# Designing a minibinder against ribosomal protein bL9

The surface covered by this binder consisted of one face of a helix and a neighbouring loop on large ribosomal subunit protein bL9 from Candidatus Coatesbacteria. It mixed charged side chains with a small hydrophobic patch. The binder was a helical miniprotein of 94 residues.

Target sequence, possibly a single domain of the protein: MNVILIQDVDKLGKRGDVVTVSDGYARNYLLPRKMAKRATPSNIEAYKREAHLEEKRAQKQIERAKIIRDGLRDVVLNFKMKAGDDGKLFGSITTKDISEELANLGHKIDKHRIKLYEPIRNTGSYNVEVELAGDIRVTLPVIVVKE

Starting binder sequence: SDGEMSEEERERLARVRAAAEEVDDYLTDPSIPLAARILIAFLDEALDEMAASGATSEQWREAESLAERIIRILRGRSPEAADDFREILRLLRS

The two are predicted to dock like this:
């Protein structure tokens, strides 16, 4: 029986391969576990269409991320915070606070894309990384000054 | 239902997304101002999120706001592109 693999299968092939297997192996293992489909012309064409759409979506996400990165390249975030004379903030600056400030500047960046090792608790200058898609990243300067 | 779109909303979103897809090349077009290309990227992302998880009234309004801002940037610089986003805005409001 000819089957198209819809996932990688050890010692048999990779996702998208059309392989010949025994009817028993197909009917009793691969097909019931949804690890493969019968390699009909219809199933092969459906797989190819879905694989093409996945690639197109991934490429579109990368292109969007590059555009967003370029828009963020010159952004500097400024926070004016209540602090003691030693520079310790009365509170802290979190990824939520950074996300909200970016939104105020017209950049909608979800807080989980903002990489902050720990909340900022002191005045100073910080470099905060934003992960966009794939390997696309941008570093944002964050300046925290005493009110 | 919670977060489920009606069939009418689903069809409207599909029409909007198809129109946005027809002008995808603006994202990488150097004749389009960077400020507009950034907003186009956010609009496309918002439309994908609405399609994936259902669309709230706030998400529809956000998409309209993005389209209006794109038009405002383009109308004096790229009139043909501005017209394409006016069509997208019309579909968002339908």
């Amino acid at each position: 029986m000819n089957v198209i693999l819809i996932q990688d299968v050890d010692k048999l092939g990779k996702r998208g391969d059309v392989v010949t297997v025994s009817d028993g192996y197909a009917r009793n293992y691969l097909l019931p576990r949804k690890m493969a489909k019968r390699a009909t012309p219809s199933n092969i064409e459906a797989y190819k269409r879905e694989a093409h759409l996945e690639e197109k979506r991934a490429q579109k996400q990368i292109e969007r991320a590059k555009i967003i990165r370029d828009g963020l390249r010159d952004v500097v975030l400024n926070f004016k915070m209540k602090a003691g004379d030693d520079g310790k903030l009365f509170g802290s600056i979190t990824t939520k606070d950074i996300s909200e400030e970016l939104a105020n500047l017209g950049h909608k960046i979800d807080k989980h894309r903002i990489k902050l090792y720990e909340p900022i608790r002191n005045t100073g200058s910080y470099n905060v990384e934003v992960e966009l898609a794939g390997d696309i990243r941008v570093t944002l300067p964050v300046i925290v000054v005493k009110e | 239902s919670d977060g489920e779109m009606s069939e009418e909303e689903r069809e409207r979103l599909a029409r909007v997304r198809a129109a946005a897809e027809e002008v995808d090349d603006y994202l990488t077009d150097p004749s389009i101002p960077l400020a507009a290309r950034i907003l186009i990227a956010f609009l496309d992302e918002a439309l994908d999120e609405m399609a994936a998880s259902g669309a709230t009234s706030e998400q529809w309004r956000e998409a309209e706001s993005l389209a209006e801002r794109i038009i405002r940037i383009l109308r004096g610089r790229s009139p043909e592109a501005a017209d394409d986003f006016r069509e997208i805005l019309r579909l968002l409001r339908s």

All structures and binding effects described here were computed, and none was measured.

At the start, the binder's second helix made most of the contacts. Its Ile38, Ala41 and Phe42 covered the target's Ile67, Ile68, Gly71 and His107, with Ala41 also meeting Arg64 and Phe42 reaching Lys108. Around them, the binder's Glu21, Asp24, Glu45, Asp48 and Glu62 formed salt bridges with the target's Lys56, Lys60, Arg113, Arg64 and Lys108, respectively.

Every change was made to the binder. Each trial was built on and compared with the baseline, the best design up to that point.

## Trial 1: L34E/A41L

L34E/A41L was predicted to destabilize the complex. Both positions lay in the second helix, where Leu34 had grazed the target's Asp70 and Ala41 had rested against its Arg64 and Ile68. The variant could not be placed reliably, so its contacts were unknown. Glutamate may have been repelled by Asp70, or leucine may have been too large for the alanine's space.

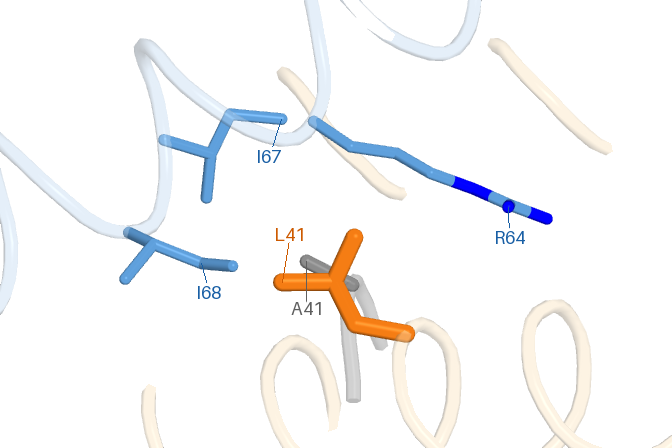
A41L beside the target's Arg64, Ile67 and Ile68, with the old side chain in gray, the new one in orange and target residues in blue. Dashes in these pictures mark polar contacts in a single prediction; a bond that most other predictions lack is treated as absent in the text.

## Trial 2: R37E

With R37E, predicted binding was weaker. Arg37, in the binder's second helix, had only brushed the target's Ile67, yet reversing its charge left no dependable model of the complex. That light contact did not explain the result.

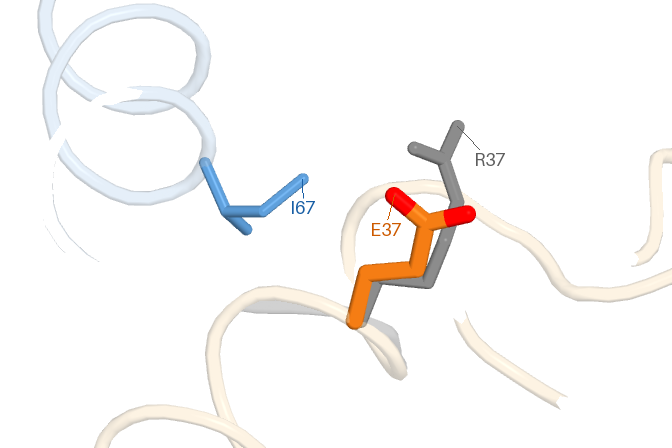
R37E near the target's Ile67, with the variant laid onto the earlier design's pose.

## Trial 3: F42Y

F42Y increased predicted affinity by a large margin and became the baseline. Phe42, midway along the binder's second helix, had nestled against the target's Ile68, His107 and Lys108. Tyrosine kept these contacts and added a hydrogen bond to His107, while the binder's Asp44 lost touch with the target's Lys60. The site appeared to suit an aromatic ring with a polar tip, able to cover hydrophobic surface and bond to the loop at once.

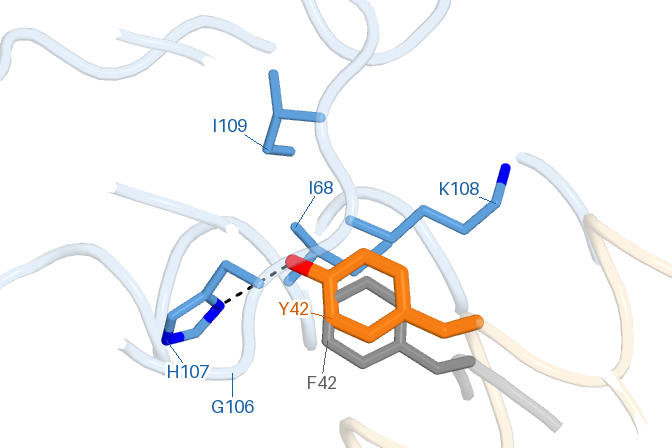
F42Y among the target's Ile68, Gly106, His107, Lys108 and Ile109.

## Trial 4: D2N/E45A

D2N/E45A ranked about level with the baseline. Position 2, in the binder's N-terminal loop, had no lasting contact with the target as either residue. In the second helix, Ala45 gave up the glutamate's salt bridge to the target's Arg113 and only skimmed Arg64. The binder's Asp44 gained a salt bridge to the target's Lys60, which may have offset the loss.

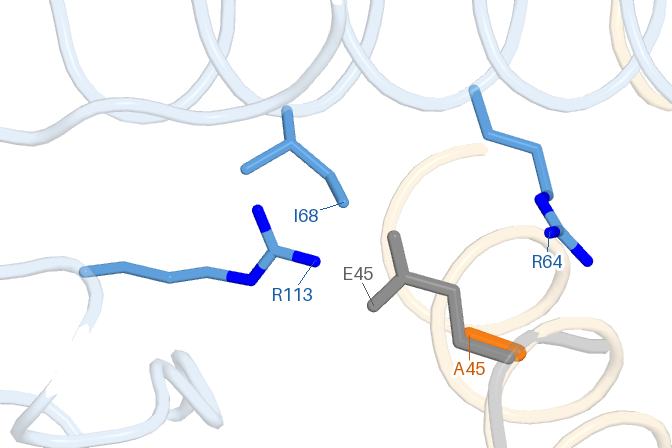
E45A with the target's Arg64, Ile68 and Arg113.

## Trial 5: E45A

E45A alone left predicted binding essentially unchanged. Again the bridge to the target's Arg113 disappeared and the binder's Asp44 paired with Lys60. The binder's Glu62 also stopped lying against the target's Lys108. The Arg113 bridge seemed dispensable, perhaps because exposed ion pairs gain little over contact with water.

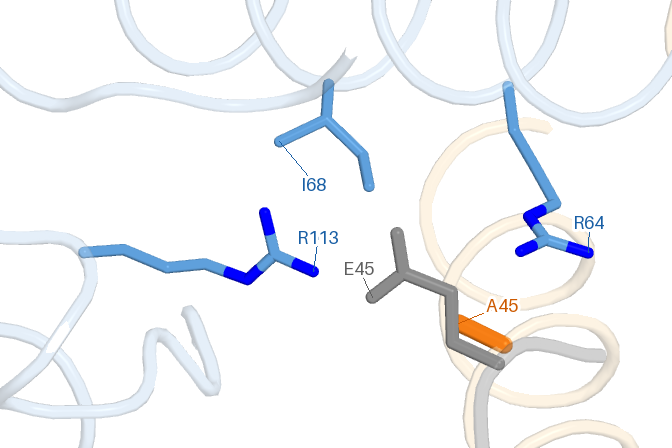
A close-up of E45A beside the target's Arg64, Ile68 and Arg113.

## Trial 6: L39F/D44N

Predicted affinity held steady with L39F/D44N. In the binder's second helix, Phe39 touched the target's Gly106 as lightly as leucine had, and Asn44 leaned on its Arg64 as aspartate had. The larger ring found no new partner, and position 44 did not appear to need a charge.

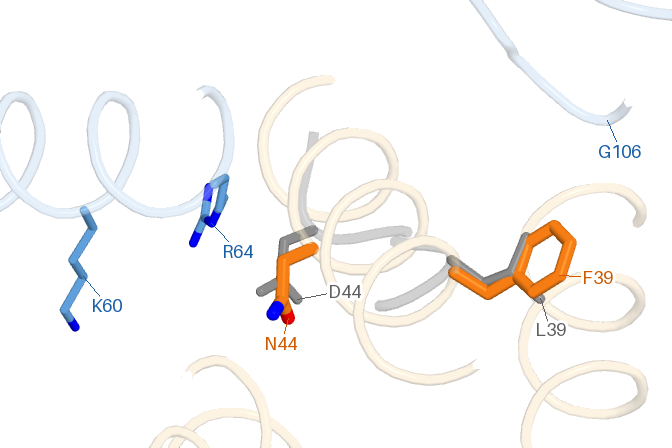
D44N and L39F with the target's Lys60, Arg64 and Gly106.

## Trial 7: D25E/A41R

D25E/A41R ranked far lower than the baseline. Asp25, in the binder's first helix, had made no consistent contact, whereas Ala41 had sat against the target's Arg64 and Ile68. No trustworthy pose emerged. Arginine at 41 was the likelier cause, since it brought bulk and positive charge next to Arg64, but it was not tested alone.

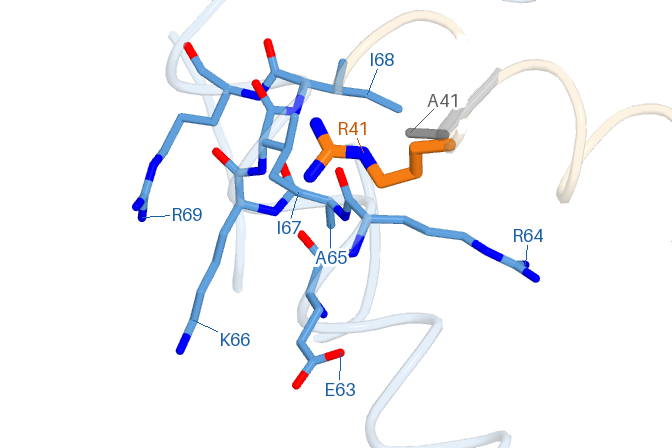
A41R against the target's helix from Glu63 to Arg69, with the variant laid onto the earlier design's pose.

## Trial 8: D2N

D2N by itself made no appreciable difference to predicted binding. Neither aspartate nor asparagine engaged the target from the binder's N-terminal loop, so removing this charge had little to act on.

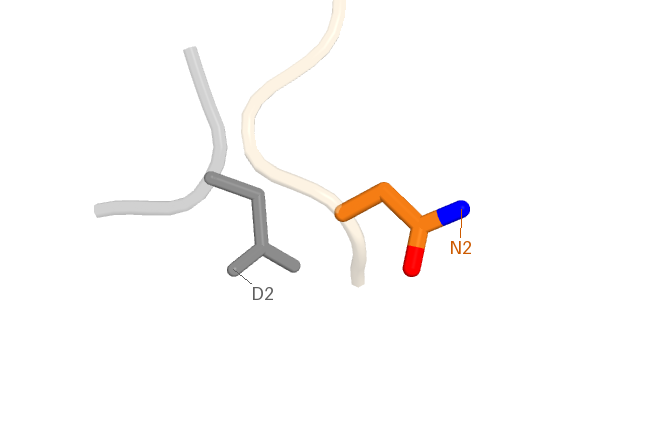
D2N with the old binder laid onto the new pose and no target residue close enough to be drawn.

## Trial 9: D2N/A46T/L66F

D2N/A46T/L66F was predicted to stabilize the complex, and all three changes entered the baseline. None of the replaced residues had made steady contact with the target, and Asn2 still made none. Thr46, in the binder's second helix, now hydrogen-bonded to the target's Lys108, while Phe66, in the third, lay against the same lysine. The binder's Glu45 lost its bridge to Arg113.

Lysine offers a charged tip for a hydroxyl and a hydrocarbon stem for a ring. As D2N alone had been neutral, the gain probably came from A46T, L66F or both.

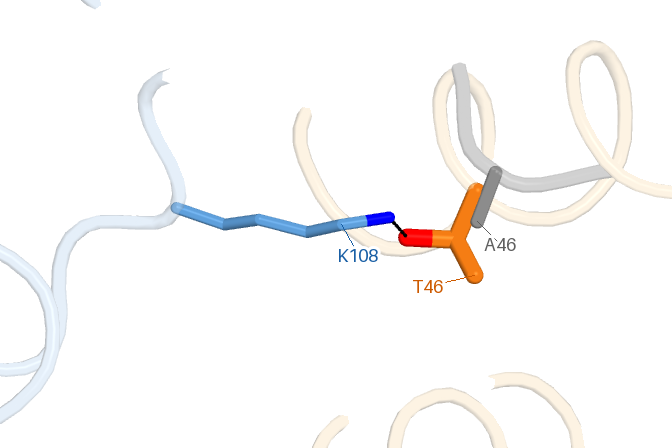
A46T beside the target's Lys108.

## Trial 10: T28K/D48Y/R69Q

T28K/D48Y/R69Q was inferior to the baseline by the score. Lys28, in the binder's first helix, kept threonine's contact with the target's Glu63 and added a salt bridge to it. Tyr48, in the second helix, lost the aspartate's bridge to the target's Arg64 and merely grazed Gln61. Gln69, in the third, lost arginine's faint contact with the target's Gly106. The broken Arg64 pairing may have outweighed the new bridge, though the changes were not separated.

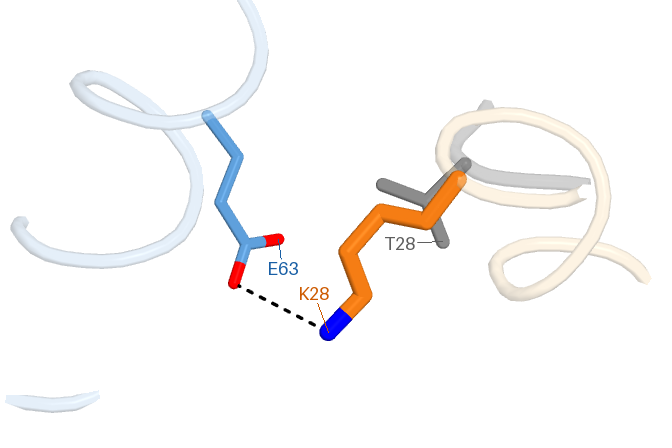
T28K beside the target's Glu63.

## Trial 11: A41E/T46Q

Predicted affinity decreased sharply with A41E/T46Q. In the baseline, the binder's Ala41 had met the target's Arg64 and Ile68, and Thr46 had bonded to its Lys108. The variant's placement was too uncertain to assign contacts. Glutamate might have complemented Arg64, but arginine at 41 had also accompanied a large drop, suggesting a lack of room whatever the charge. Replacing Thr46 could have contributed too.

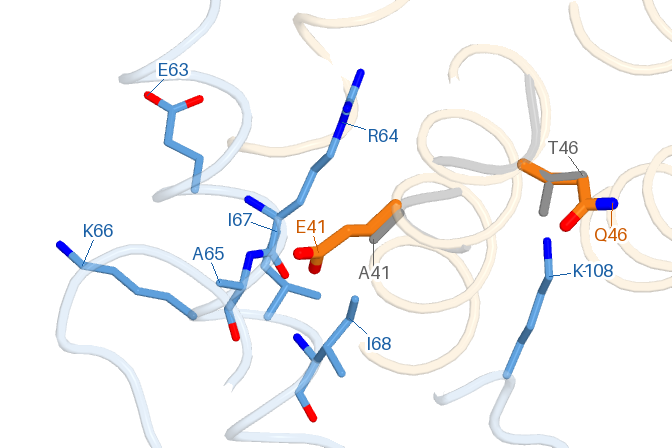
A41E and T46Q with the target's Glu63 to Ile68 and Lys108, the variant laid onto the earlier design's pose.

## Trial 12: A41H/E62A/R69Q

A41H/E62A/R69Q gave much weaker predicted binding. The binder's His41 still met the target's Arg64 and Ile68. In the third helix, Ala62 lost the glutamate's packing and salt bridge with the target's Lys108, and Gln69 no longer reached Gly106.

Other contacts shifted as well. The binder's Thr46 lost its bond to Lys108, Asp24 and Asp44 replaced Asp48 as salt-bridge partners of Arg64, and Ile38 reached Ile68. A bulky histidine may have displaced the helix while the hold on Lys108 loosened, but no single change could be blamed.

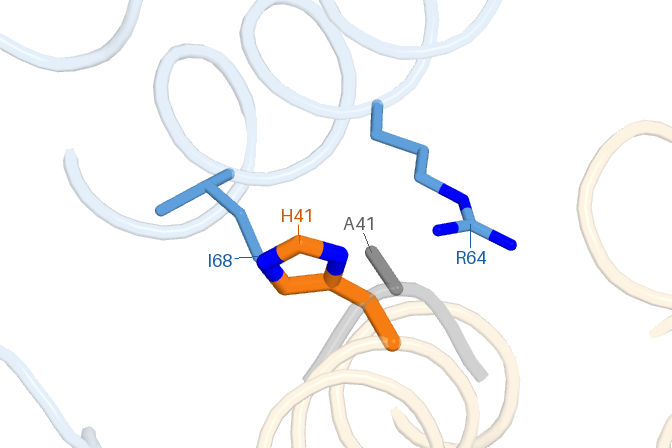
A41H against the target's Arg64 and Ile68.

## Trial 13: I38Y/E49D

I38Y/E49D, both in the second helix, ranked lower than the baseline. The binder's Tyr38 kept isoleucine's contacts with the target's Ile67 and Gly71, reached Ile68 and hydrogen-bonded to His107. However, Tyr42 lost its own bond to His107, suggesting that the tyrosines competed.

The binder's Asp49 kept the glutamate's bridge to the target's Lys108 but sat near the like-charged Asp110. Asp44 gained a bridge to the target's Lys60 and a backbone hydrogen bond with Arg64, evidently without making up the difference.

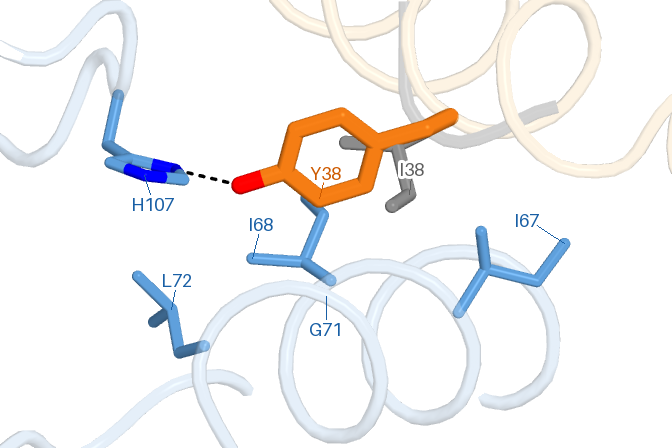
I38Y among the target's Ile67, Ile68, Gly71, Leu72 and His107.

## Trial 14: T28E/D44S/E45Q

T28E/D44S/E45Q was comparable to the baseline by the score. The binder's Glu28 still touched the target's Glu63, now bringing like charges together. Ser44 exchanged aspartate's packing against the target's Arg64 for hydrogen bonds with Lys60 and Arg64. Gln45 settled against Arg64, where glutamate had only skimmed Arg64, Ile68 and Arg113, and the binder's Leu27 lost contact with that same Arg64. Gains and losses may have cancelled, or these polar contacts may have mattered little.

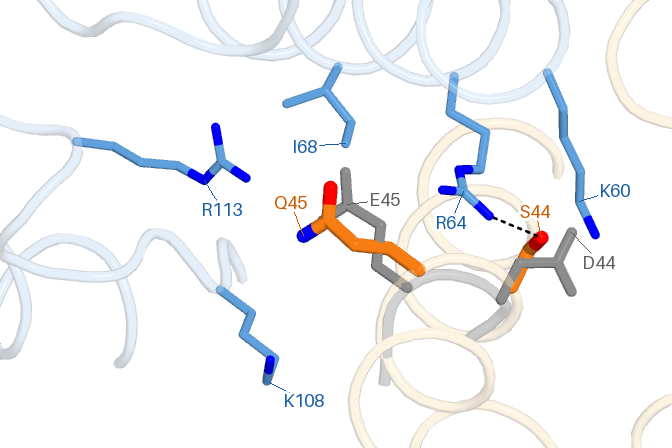
D44S and E45Q with the target's Lys60, Arg64, Ile68, Lys108 and Arg113.

## Trial 15: Y42Q

Y42Q decreased predicted affinity. The binder's Gln42 still touched the target's Ile68 and bonded to the backbone of Lys108, but it lost tyrosine's packing against His107 and Lys108 and the hydrogen bond to His107. Thr46 also lost its bond to Lys108, while Glu45 regained the Arg113 bridge. A flexible polar side chain apparently could not replace the ring's broad contact.

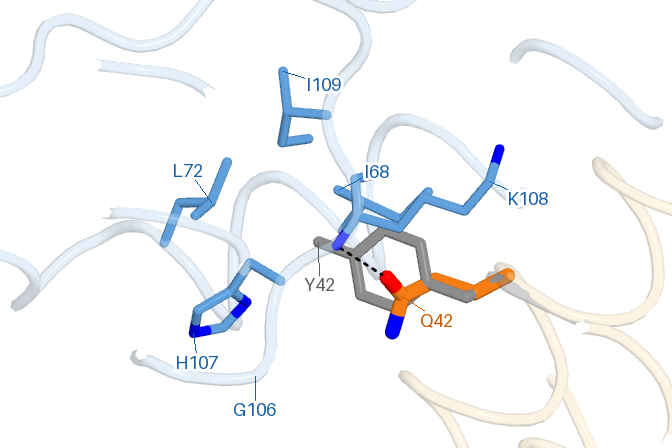
Y42Q among the target's Ile68, Leu72, Gly106, His107, Lys108 and Ile109.

## Trial 16: V23A/I38V

With V23A/I38V, predicted binding was stronger, and the pair joined the baseline. Position 23, in the binder's first helix, had no regular target contact before or after. Val38 kept isoleucine's contact with the target's Ile67 but not with Gly71. The binder's Leu34 came to rest against the target's Asp70, and Leu27 left Arg64. Smaller side chains may have let the helices seat better, though the contacts did not reveal which change helped.

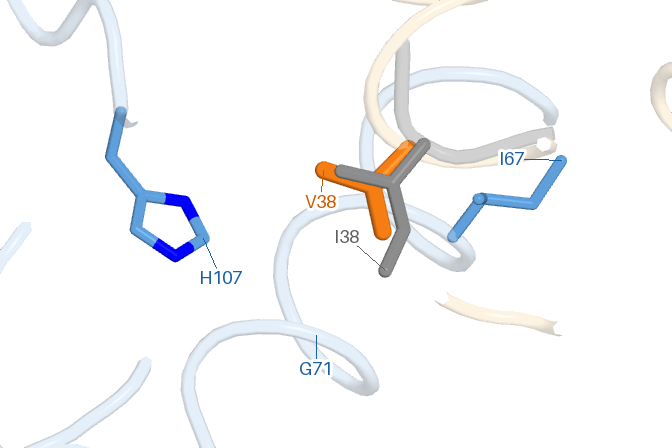
I38V with the target's Ile67, Gly71 and His107.

## Trial 17: Y42L/D44E

Y42L/D44E was predicted to destabilize the complex. The binder's Tyr42 had touched the target's Ile68, His107, Lys108 and Ile109 and bonded to His107, whereas leucine reached only Ile68. Glu44 kept aspartate's contact with the target's Arg64 and added a salt bridge.

Elsewhere, the binder's Leu27 and like-charged Asp24 approached the target's Glu63, and Glu62 lay against Lys108. Losing the tyrosine was the likelier cause of the decline, in keeping with Y42Q.

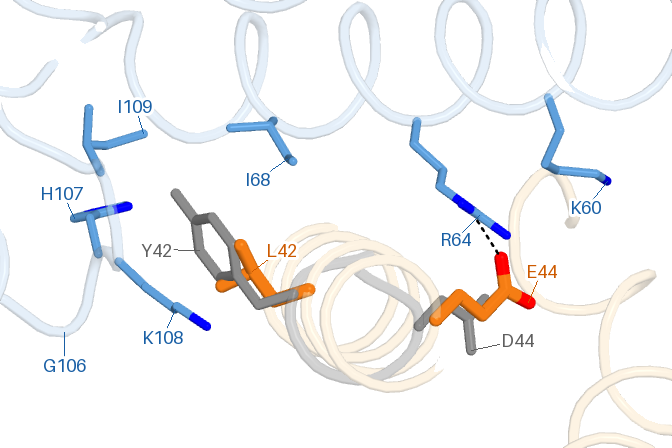
Y42L and D44E with the target's Lys60, Arg64, Ile68 and Gly106 to Ile109.

## The final design

The best design came from trial 16 and carried D2N/V23A/I38V/F42Y/A46T/L66F. It ranked far higher than the starting binder, and its interface was predicted with confidence.

Final binder sequence: SNGEMSEEERERLARVRAAAEEADDYLTDPSIPLAARVLIAYLDETLDEMAASGATSEQWREAESFAERIIRILRGRSPEAADDFREILRLLRS

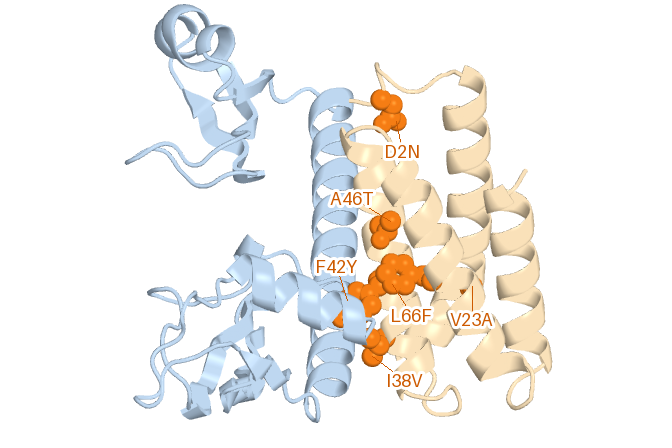
The whole final complex, with the target in pale blue, the binder in pale orange and side chains that differ from the start as orange spheres.

## What this target wants from a binder

The predictions favored an interface carried by the binder's second helix. The clearest preference was for tyrosine at 42, covering the target's Ile68 and the His107 to Ile109 loop while hydrogen-bonding to His107. It outranked phenylalanine and glutamine in single changes, and the variant with leucine also ranked lower.

Small hydrophobic residues were favored beside it: alanine at 41 against the target's Arg64 and Ile68, and valine at 38 against Ile67. Every variant with a larger residue at 41 ranked lower, although each carried other changes. The binder's Leu27 and Leu34 extended this surface across the target's Ile67, Asp70 and Gly71.

Around that centre, the favored design surrounded the target's Lys108 with a hydroxyl from Thr46, a ring from Phe66, and acidic Glu49 and Glu62. The binder's Asp24 and Asp48 paired with the target's Lys60 and Arg64. Positions 44 and 45 tolerated neutral residues, and extra salt bridges were no guarantee of a higher rank.

The predictions argued against losing the tyrosine at 42 or placing glutamate at 37. With less certainty, they also disfavored bulk at 41, a competing tyrosine at 38, and removal of the acids at 48 and 62.